# Fitting a minibinder to a CheY-like chemotaxis protein

This site on a CheY-like chemotaxis protein from Hyphomicrobiales mixes exposed leucines and methionines with charged side chains. A binder has to cover the greasy surface without stranding those charges away from water or a partner. All structures and outcomes here are computed predictions, and no binding has been measured.

Target: MTGGQGRTPPSSVVLIVEDDALLRMLAADVVEDAGHVAVQARDADEALAILRTRRDIAMVFTDINMPGSMNGLELAYAVRAGWPPIKIVVASGRIRLSPAEMPPECDFLGKPYLMSDLTAQLQSLAGRNPICA

Starting binder: MSERKRKLAERIERKYDRIADKFVKEELEEYRGYMSKEELIEKFEKKFENFKPQQSEYLVKQYGFSPEVANKILEAFIENMVKVVEEGYQ

Structure prediction before any mutation:
Amino acid sequence: MTGGQGRTPPSSVVLIVEDDALLRMLAADVVEDAGHVAVQARDADEALAILRTRRDIAMVFTDINMPGSMNGLELAYAVRAGWPPIKIVVASGRIRLSPAEMPPECDFLGKPYLMSDLTAQLQSLAGRNPICA
Amino acid sequence: MSERKRKLAERIERKYDRIADKFVKEELEEYRGYMSKEELIEKFEKKFENFKPQQSEYLVKQYGFSPEVANKILEAFIENMVKVVEEGYQ
């Protein structure tokens, strides 16, 4: 019981990719409440630019249906290929994806997801190293 | 409600005021030329009602608020969004 009391898990950097500004800002608040650092991107192009310049992203949380050059599923594949250690969570409101449709080791949340579901995904970051650590 | 919980509710409300300000400013930049003020407010209110149950549950679970207090915080949030639209649109 006492063994866990004095420890604070290291904070991680979570990239939130979501074109809906309200969803994006509320998700960022959940990430910050969990003791992590939220970085926001409005589309896949912005997300990739951030990933190319930062080495400390531990998780990408992306909506599937986004405007721009690629959707969130395409982004998830690009992240898995280019940054293998990063945890990927994909959110979709209209179409559930089978595991075969997603990149390897990618988690799925159905929209409307509970913010507690996002919190649960963030708990898996304990014990994971950032990509540049 | 204890004084500690009351101060926490006030802190969350202030955080949500900042989120509302940022959200509305971003939306106005995108939509001012495409929607009337009234259309934008209706869009925000409809979107918020879809989120309200999930966000209420989060406030209860994360902060230990009663559902009544969580709902009051969320109603203040949407009211502030509307006020920021009204002030920022013209």
């Amino acid at each position: 019981m006492t063994g866990g009391q004095g420890r604070t898990p290291p904070s991680s950097v979570v990239l939130i990719v979501e074109d809906d500004a309200l969803l994006r800002m509320l998700a960022a608040d959940v990430v910050e409440d969990a003791g992590h650092v939220a970085v926001q991107a409005r589309d896949a192009d912005e997300a990739l630019a951030i990933l190319r310049t930062r080495r400390d992203i531990a998780m990408v949380f992306t909506d599937i249906n986004m405007p721009g050059s690629m959707n969130g599923l395409e982004l998830a594949y690009a992240v898995r290929a280019g940054w293998p250690p990063i945890k990927i969570v994909v959110a979709s409101g209209r179409i559930r994806l089978s595991p075969a449709e997603m990149p390897p080791e990618c988690d799925f949340l159905g929209k409307p997801y509970l913010m507690s579901d996002l919190t649960a995904q963030l708990q898996s970051l304990a014990g994971r190293n950032p990509i540049c650590a | 409600m204890s004084e500690r919980k009351r101060k926490l509710a006030e802190r969350i409300e202030r955080k949500y005021d900042r989120i509302a300000d940022k959200f509305v400013k971003e939306e106005l930049e995108e939509y001012r030329g495409y929607m009337s003020k009234e259309e934008l407010i209706e869009k925000f209110e409809k979107k918020f009602e879809n989120f309200k149950p999930q966000q209420s549950e989060y406030l209860v679970k994360q902060y230990g608020f009663s559902p009544e207090v969580a709902n009051k915080i969320l109603e203040a949030f949407i009211e502030n969004m509307v006020k920021v639209v009204e002030e920022g649109y013209q």

Mutations always refer to the binder. Each mutant is made from and compared with the parent sequence, meaning the best design so far, and its mutations carry forward only if it improves on that.

## The polar rim

E26M and E27V remove two acids from helix 1. E26 forms a salt bridge with target R24 and rests against target M25, while E27 only grazes target A21. With both mutations in place, the binder is predicted to bind far worse. No reliable pose emerges, possibly because neither replacement can pair with the arginine.

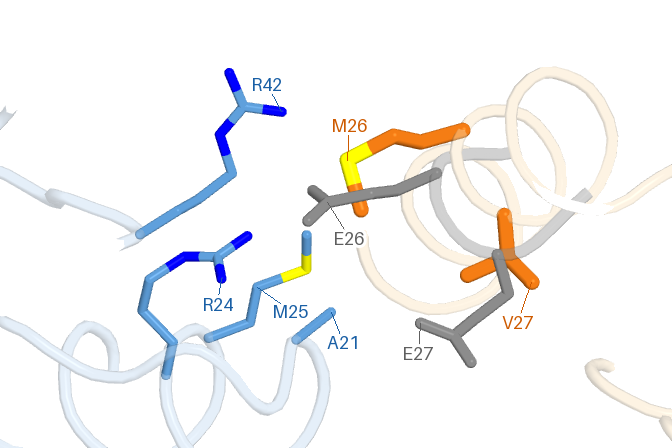
E26M and E27V overlaid on the parent's pose near target A21, R24, M25 and R42, with old side chains gray, new ones orange and target residues blue. These views use one predicted model apiece and draw its polar contacts as dashes; the discussion ignores those that don't recur across predictions.

K43R and Q62F alter helix 2, where K43 has no lasting target contact and Q62 just brushes target D33. Computed affinity improves, making this the parent sequence. F62 lies against target D33 while R43 stays unengaged, so the ring is the likelier contributor, though neither mutation is tested alone.

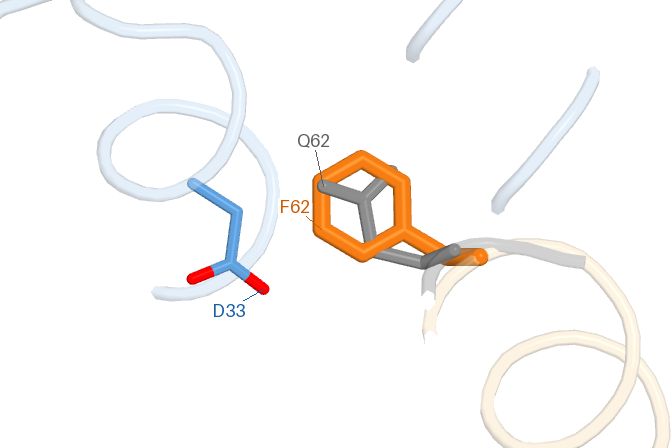
Q62F beside target D33.

## The leucine patch and its borders

Q54W and F77W enlarge a helix 2 residue touching target L114 and a helix 3 residue covering target L22 and L26. The predicted verdict is an impaired binder. Both keep their partners and W54 also reaches target P112, but binder M81 leaves target L22, which suggests crowding.

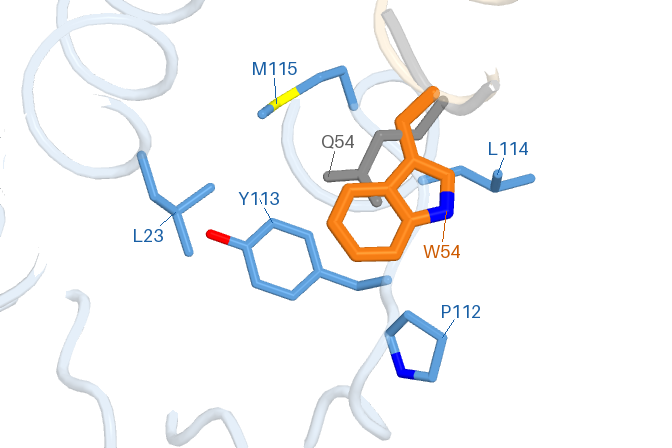
Q54W with target L23 and P112 through M115.

I19L reshapes a helix 1 contact with target D29, and Y63F removes the helix 2 hydroxyl that hydrogen-bonds to target D33. This mutant is expected to bind worse. Both residues still touch their partners, but that hydrogen bond and the binder's E26 salt bridge are gone. The losses may outweigh new bonds from binder E57 to the target backbone.

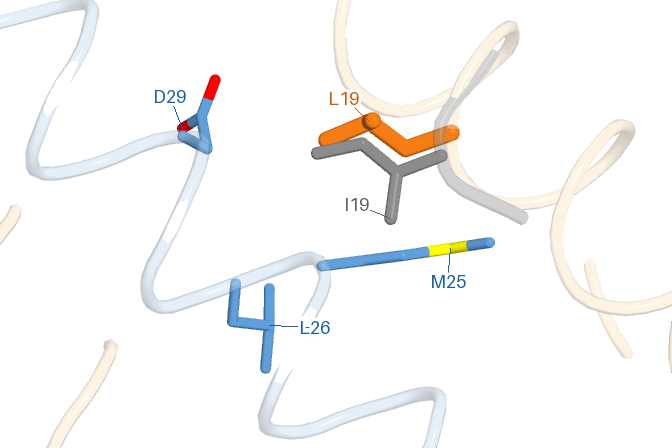
I19L near target M25, L26 and D29.

K15R changes the helix 1 lysine bridging target D29 and D33. Its companion, Y58I, replaces a helix 2 tyrosine that covers target V30 and M115 and hydrogen-bonds to D33. Modelled affinity declines. The binder shifts, with R15 keeping both bridges and taking over the tyrosine's packing partners while I58 meets target P112. Losing the bridges to target D20 and R24 may be the cost.

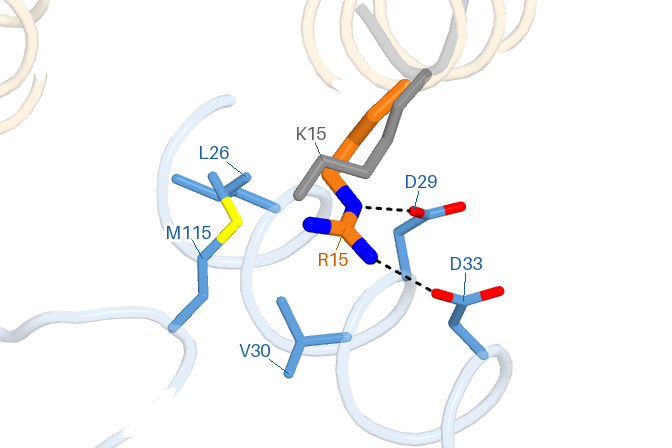
K15R among target L26, D29, V30, D33 and M115, with the old binder overlaid on the new pose.

F51M and Q55L change helix 2 residues touching target L22 and L26, respectively. The prediction is an improved binder, and both join the parent sequence. M51 settles against target L23, while L55 and now binder I19 contact target L26. A flexible methionine and a leucine in place of a polar amide plausibly suit this oily patch.

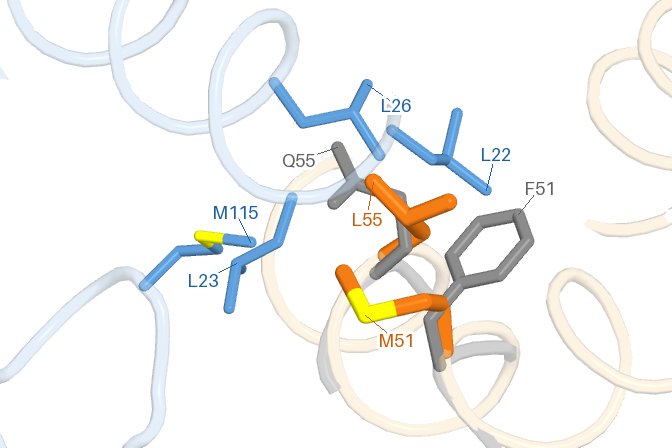
F51M and Q55L facing target L22, L23, L26 and M115.

## Along helix 1

I19A trims the side chain lying across target L26 and D29, and E30Q neutralizes one without a regular partner. Together they are predicted to weaken binding greatly. A19 touches target M25 instead, and binder K15, K22 and E26 all lose packing contacts. Isoleucine's bulk may help seat the whole helix.

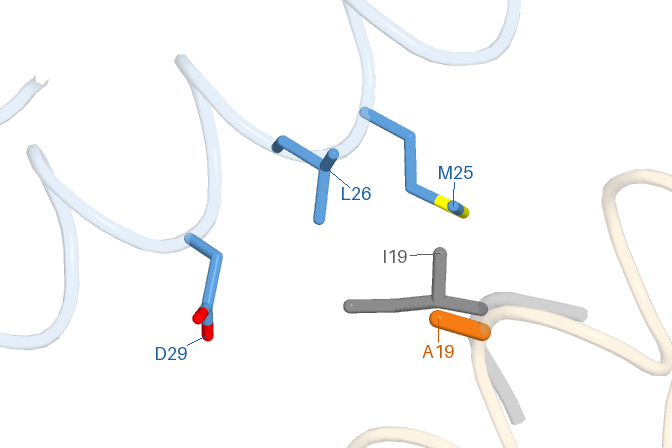
I19A beside target M25, L26 and D29.

I19Q makes that same position polar, while E26A removes the partner of target R24. Computed affinity falls far below the parent's. Q19 meets only target M25, A26 holds nothing, and binder K15 loses its bridge to target D33. Both packing and charge pairing appear to suffer.

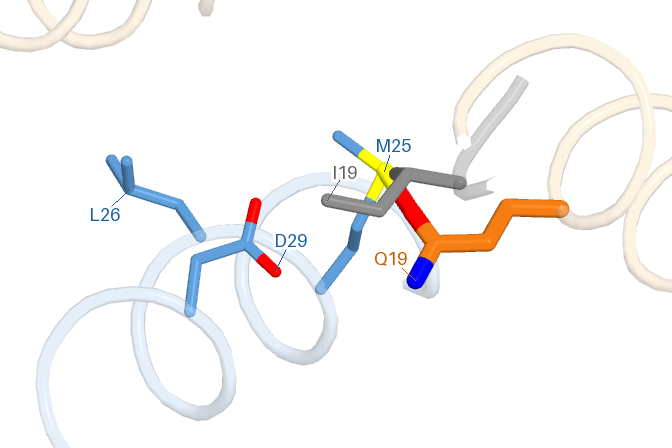
I19Q with target M25, L26 and D29.

Y16R replaces a tyrosine that skims target D29, and E26V replaces the acid paired with target R24. The modelled verdict is a severely impaired binder. There is no dependable pose to inspect, although the recurring loss of binder E26 makes it the leading suspect.

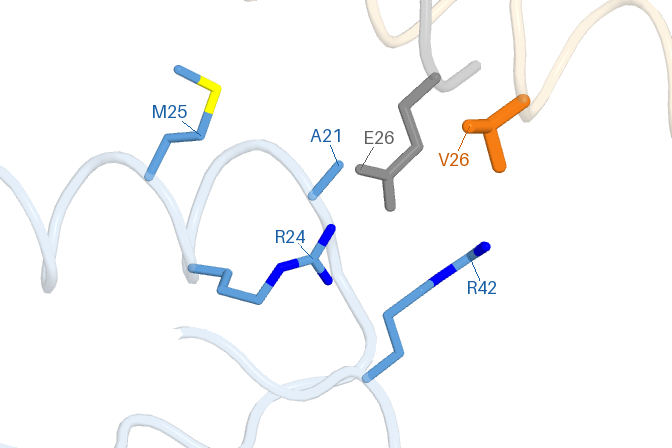
E26V near target A21, R24, M25 and R42.

## Helices 2 and 3 around target L22

K47F and F48I change helix 2 neighbors: K47 pairs with target D20, and F48 has no consistent target contact. With these in place, predicted binding is worse. F47 covers target L22, L23 and L26, and I48 grazes L22, but the bridges to target D20 and R24 disappear. Extra hydrophobic contact apparently cannot compensate.

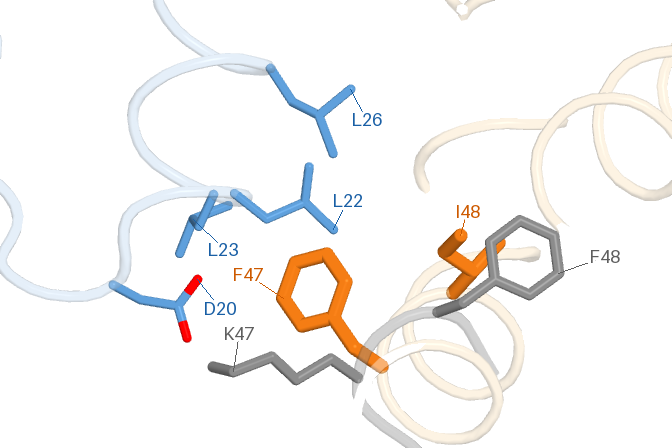
K47F and F48I by target D20, L22, L23 and L26.

K37E reverses a noncontacting helix 2 charge, and F77M replaces the ring over target L22 and L26. In silico, affinity is on par with the parent sequence, which stays unchanged. M77 scarcely reaches those leucines, but binder K47 and F48 now touch target L22, perhaps making up the difference.

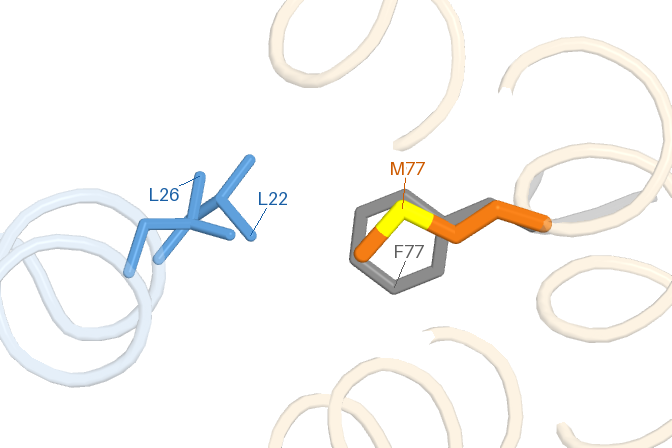
F77M opposite target L22 and L26.

## The aromatic side chains

F48R puts a charge at a position without steady target contact, and Y63H swaps a ring that touches and hydrogen-bonds to target D33. The prediction is a much poorer binder. H63 keeps the bond but not the packing, and binder M51 leaves target L23. R48 finds no partner and might disturb the binder's own core.

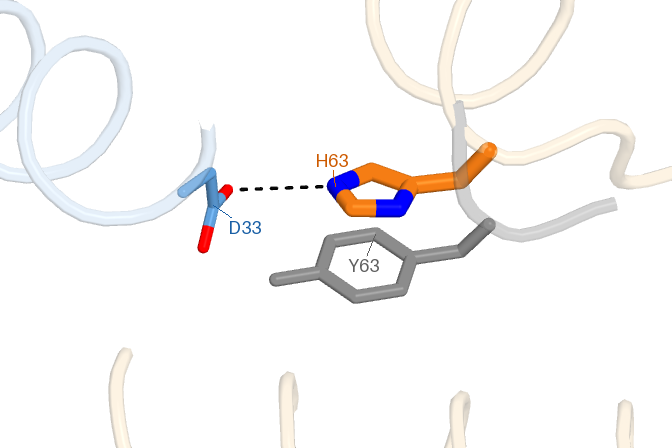
Y63H next to target D33.

Y16F and F62N alter a ring grazing target D29 and another resting on target D33. This pair is expected to bind far worse. Neither new residue holds the target, and binder Y58 loses its grip on target D33, suggesting that F62 helps organize its neighbors.

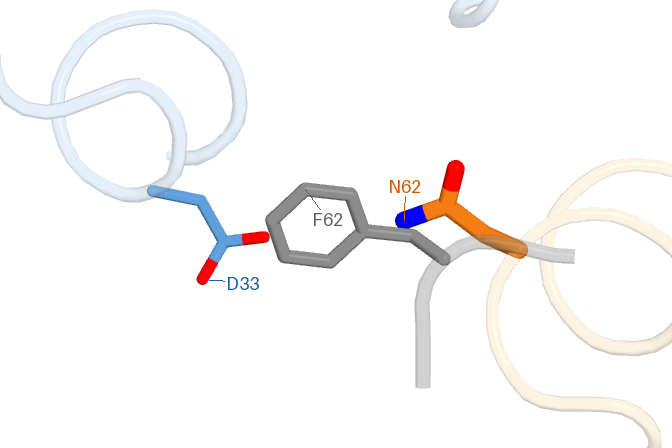
F62N near target D33.

K15R, at the lysine bridging target D29 and D33, now comes with F23W, which enlarges the helix 1 ring on target A21 and L22. Computed affinity declines. The bridges and ring contacts survive, but binder F77 loses target L26 and binder M81 loses target L22. Tryptophan may be propping helix 3 away.

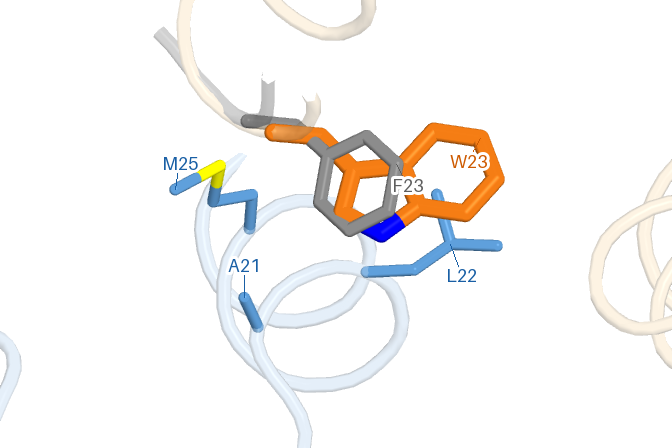
F23W against target A21, L22 and M25.

I19V shortens the residue on target L26 and D29, and F62P replaces the ring on target D33. The predicted result is a badly impaired binder, with no trustworthy pose. Valine offers less reach, and proline may distort helix 2 as well as removing the ring.

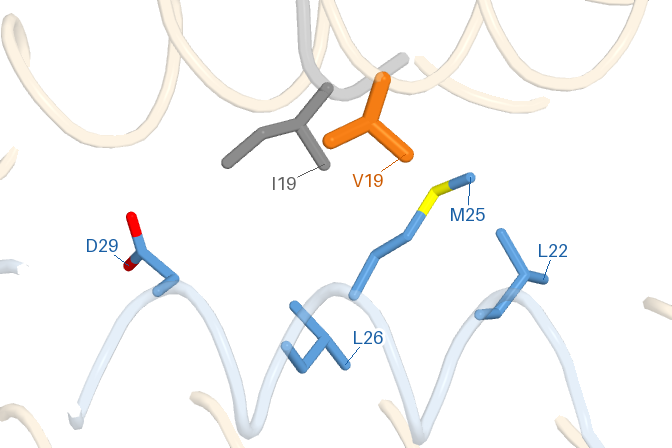
I19V among target L22, M25, L26 and D29.

K22M changes a helix 1 contact with target M25, and Y58K replaces the tyrosine spanning target V30, D33 and M115. With both present, modelled binding is worse. Yet M22 keeps its partner, and K58 touches target V30 and M115 while bridging D29 and D33. The contacts do not explain the decline.

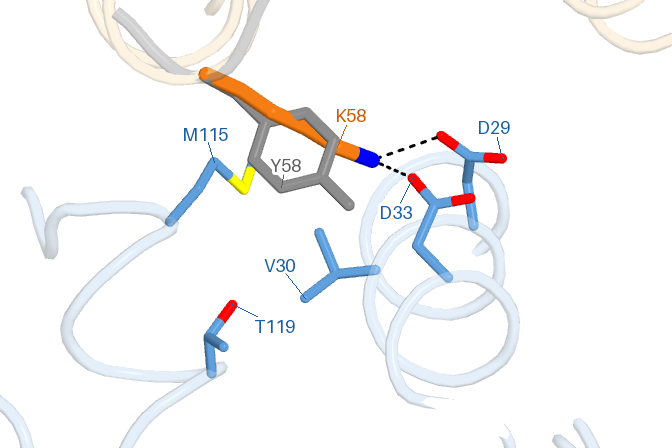
Y58K with target D29, V30, D33, M115 and T119.

## The central patch and the neighboring loop

E26N removes the charge facing target R24, and L55Y enlarges the residue on target L26. Predicted affinity drops steeply. The pose moves, leaving N26 unengaged and Y55 only skimming the target leucines, perhaps because it is too large to fit. New bridges from binder E27 and E30 to target R24 and R42 do not rescue it.

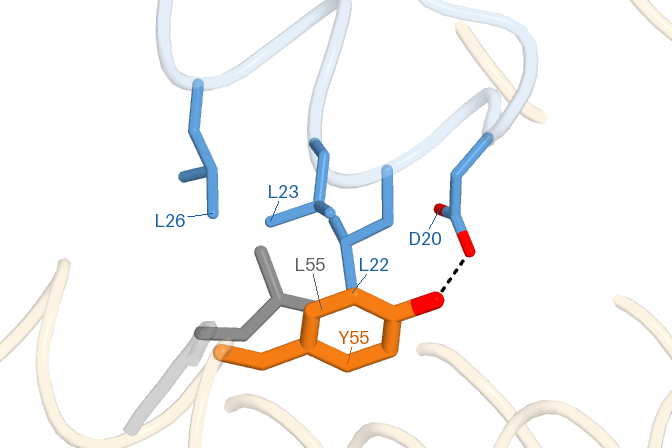
L55Y near target D20, L22, L23 and L26, with the old binder overlaid on the new pose.

Q54N shortens an amide that by now only brushes target P112, Y113 and M115, while V82L changes a noncontacting helix 3 residue. The computed verdict is an improved binder, and both are kept. N54 hydrogen-bonds to the backbone of target Y113 and M115 and rests on L114, whereas L82 stays off the target. The shorter amide probably fits the loop better, though an internal effect of L82 is possible.

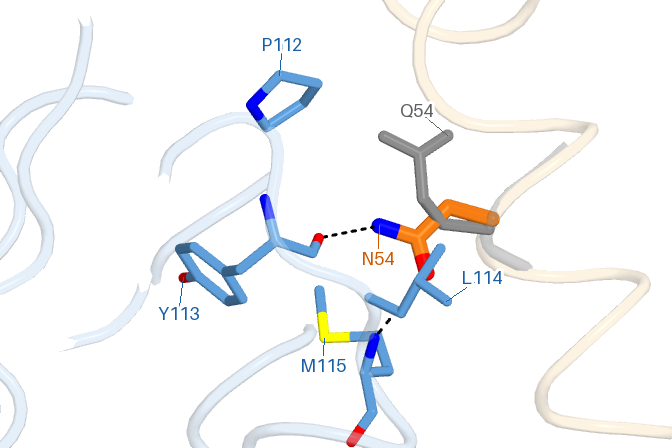
Q54N alongside target P112, Y113, L114 and M115.

F23Q and F77W replace the rings that share target L22 and also touch target A21 and L26, respectively. With these mutations, the binder is predicted to bind far worse. No convincing pose remains, plausibly because glutamine covers leucine poorly and tryptophan crowds the patch.

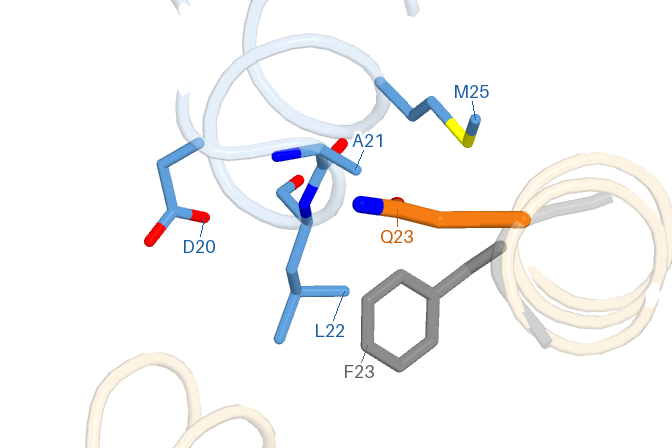
F23Q overlaid on the parent's pose near target D20, A21, L22 and M25.

## The whole interface

The best design carries K43R, F51M, Q54N, Q55L, Q62F and V82L. Its interface is modelled with confidence, and it is predicted to bind far better than the start.

Final binder: MSERKRKLAERIERKYDRIADKFVKEELEEYRGYMSKEELIERFEKKFENMKPNLSEYLVKFYGFSPEVANKILEAFIENMLKVVEEGYQ

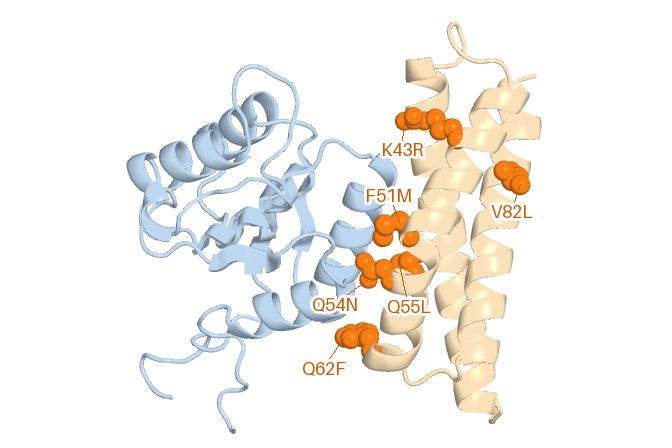
The final complex, with the target pale blue, the binder pale orange and side chains that differ from the start as orange spheres.

Because mutations come in pairs, preferences at single positions are inferences. The predictions favor a closely fitted hydrophobic center, with binder I19, F23, M51, L55, F77 and M81 covering target L22, L23 and L26. Methionine also appears tolerable at position 77.

Around that center, they favor matched charges: binder K15 with target D29 and D33, binder E26 with target R24, and binder K47 with target D20. They also favor aromatic Y58, F62 and Y63 around target D33, and a short amide at binder position 54 to bond with the target backbone.

They argue against tryptophan at binder positions 23, 54 and 77, substitutes for I19, and giving up the E26 or K47 salt bridge, even for more hydrophobic contact.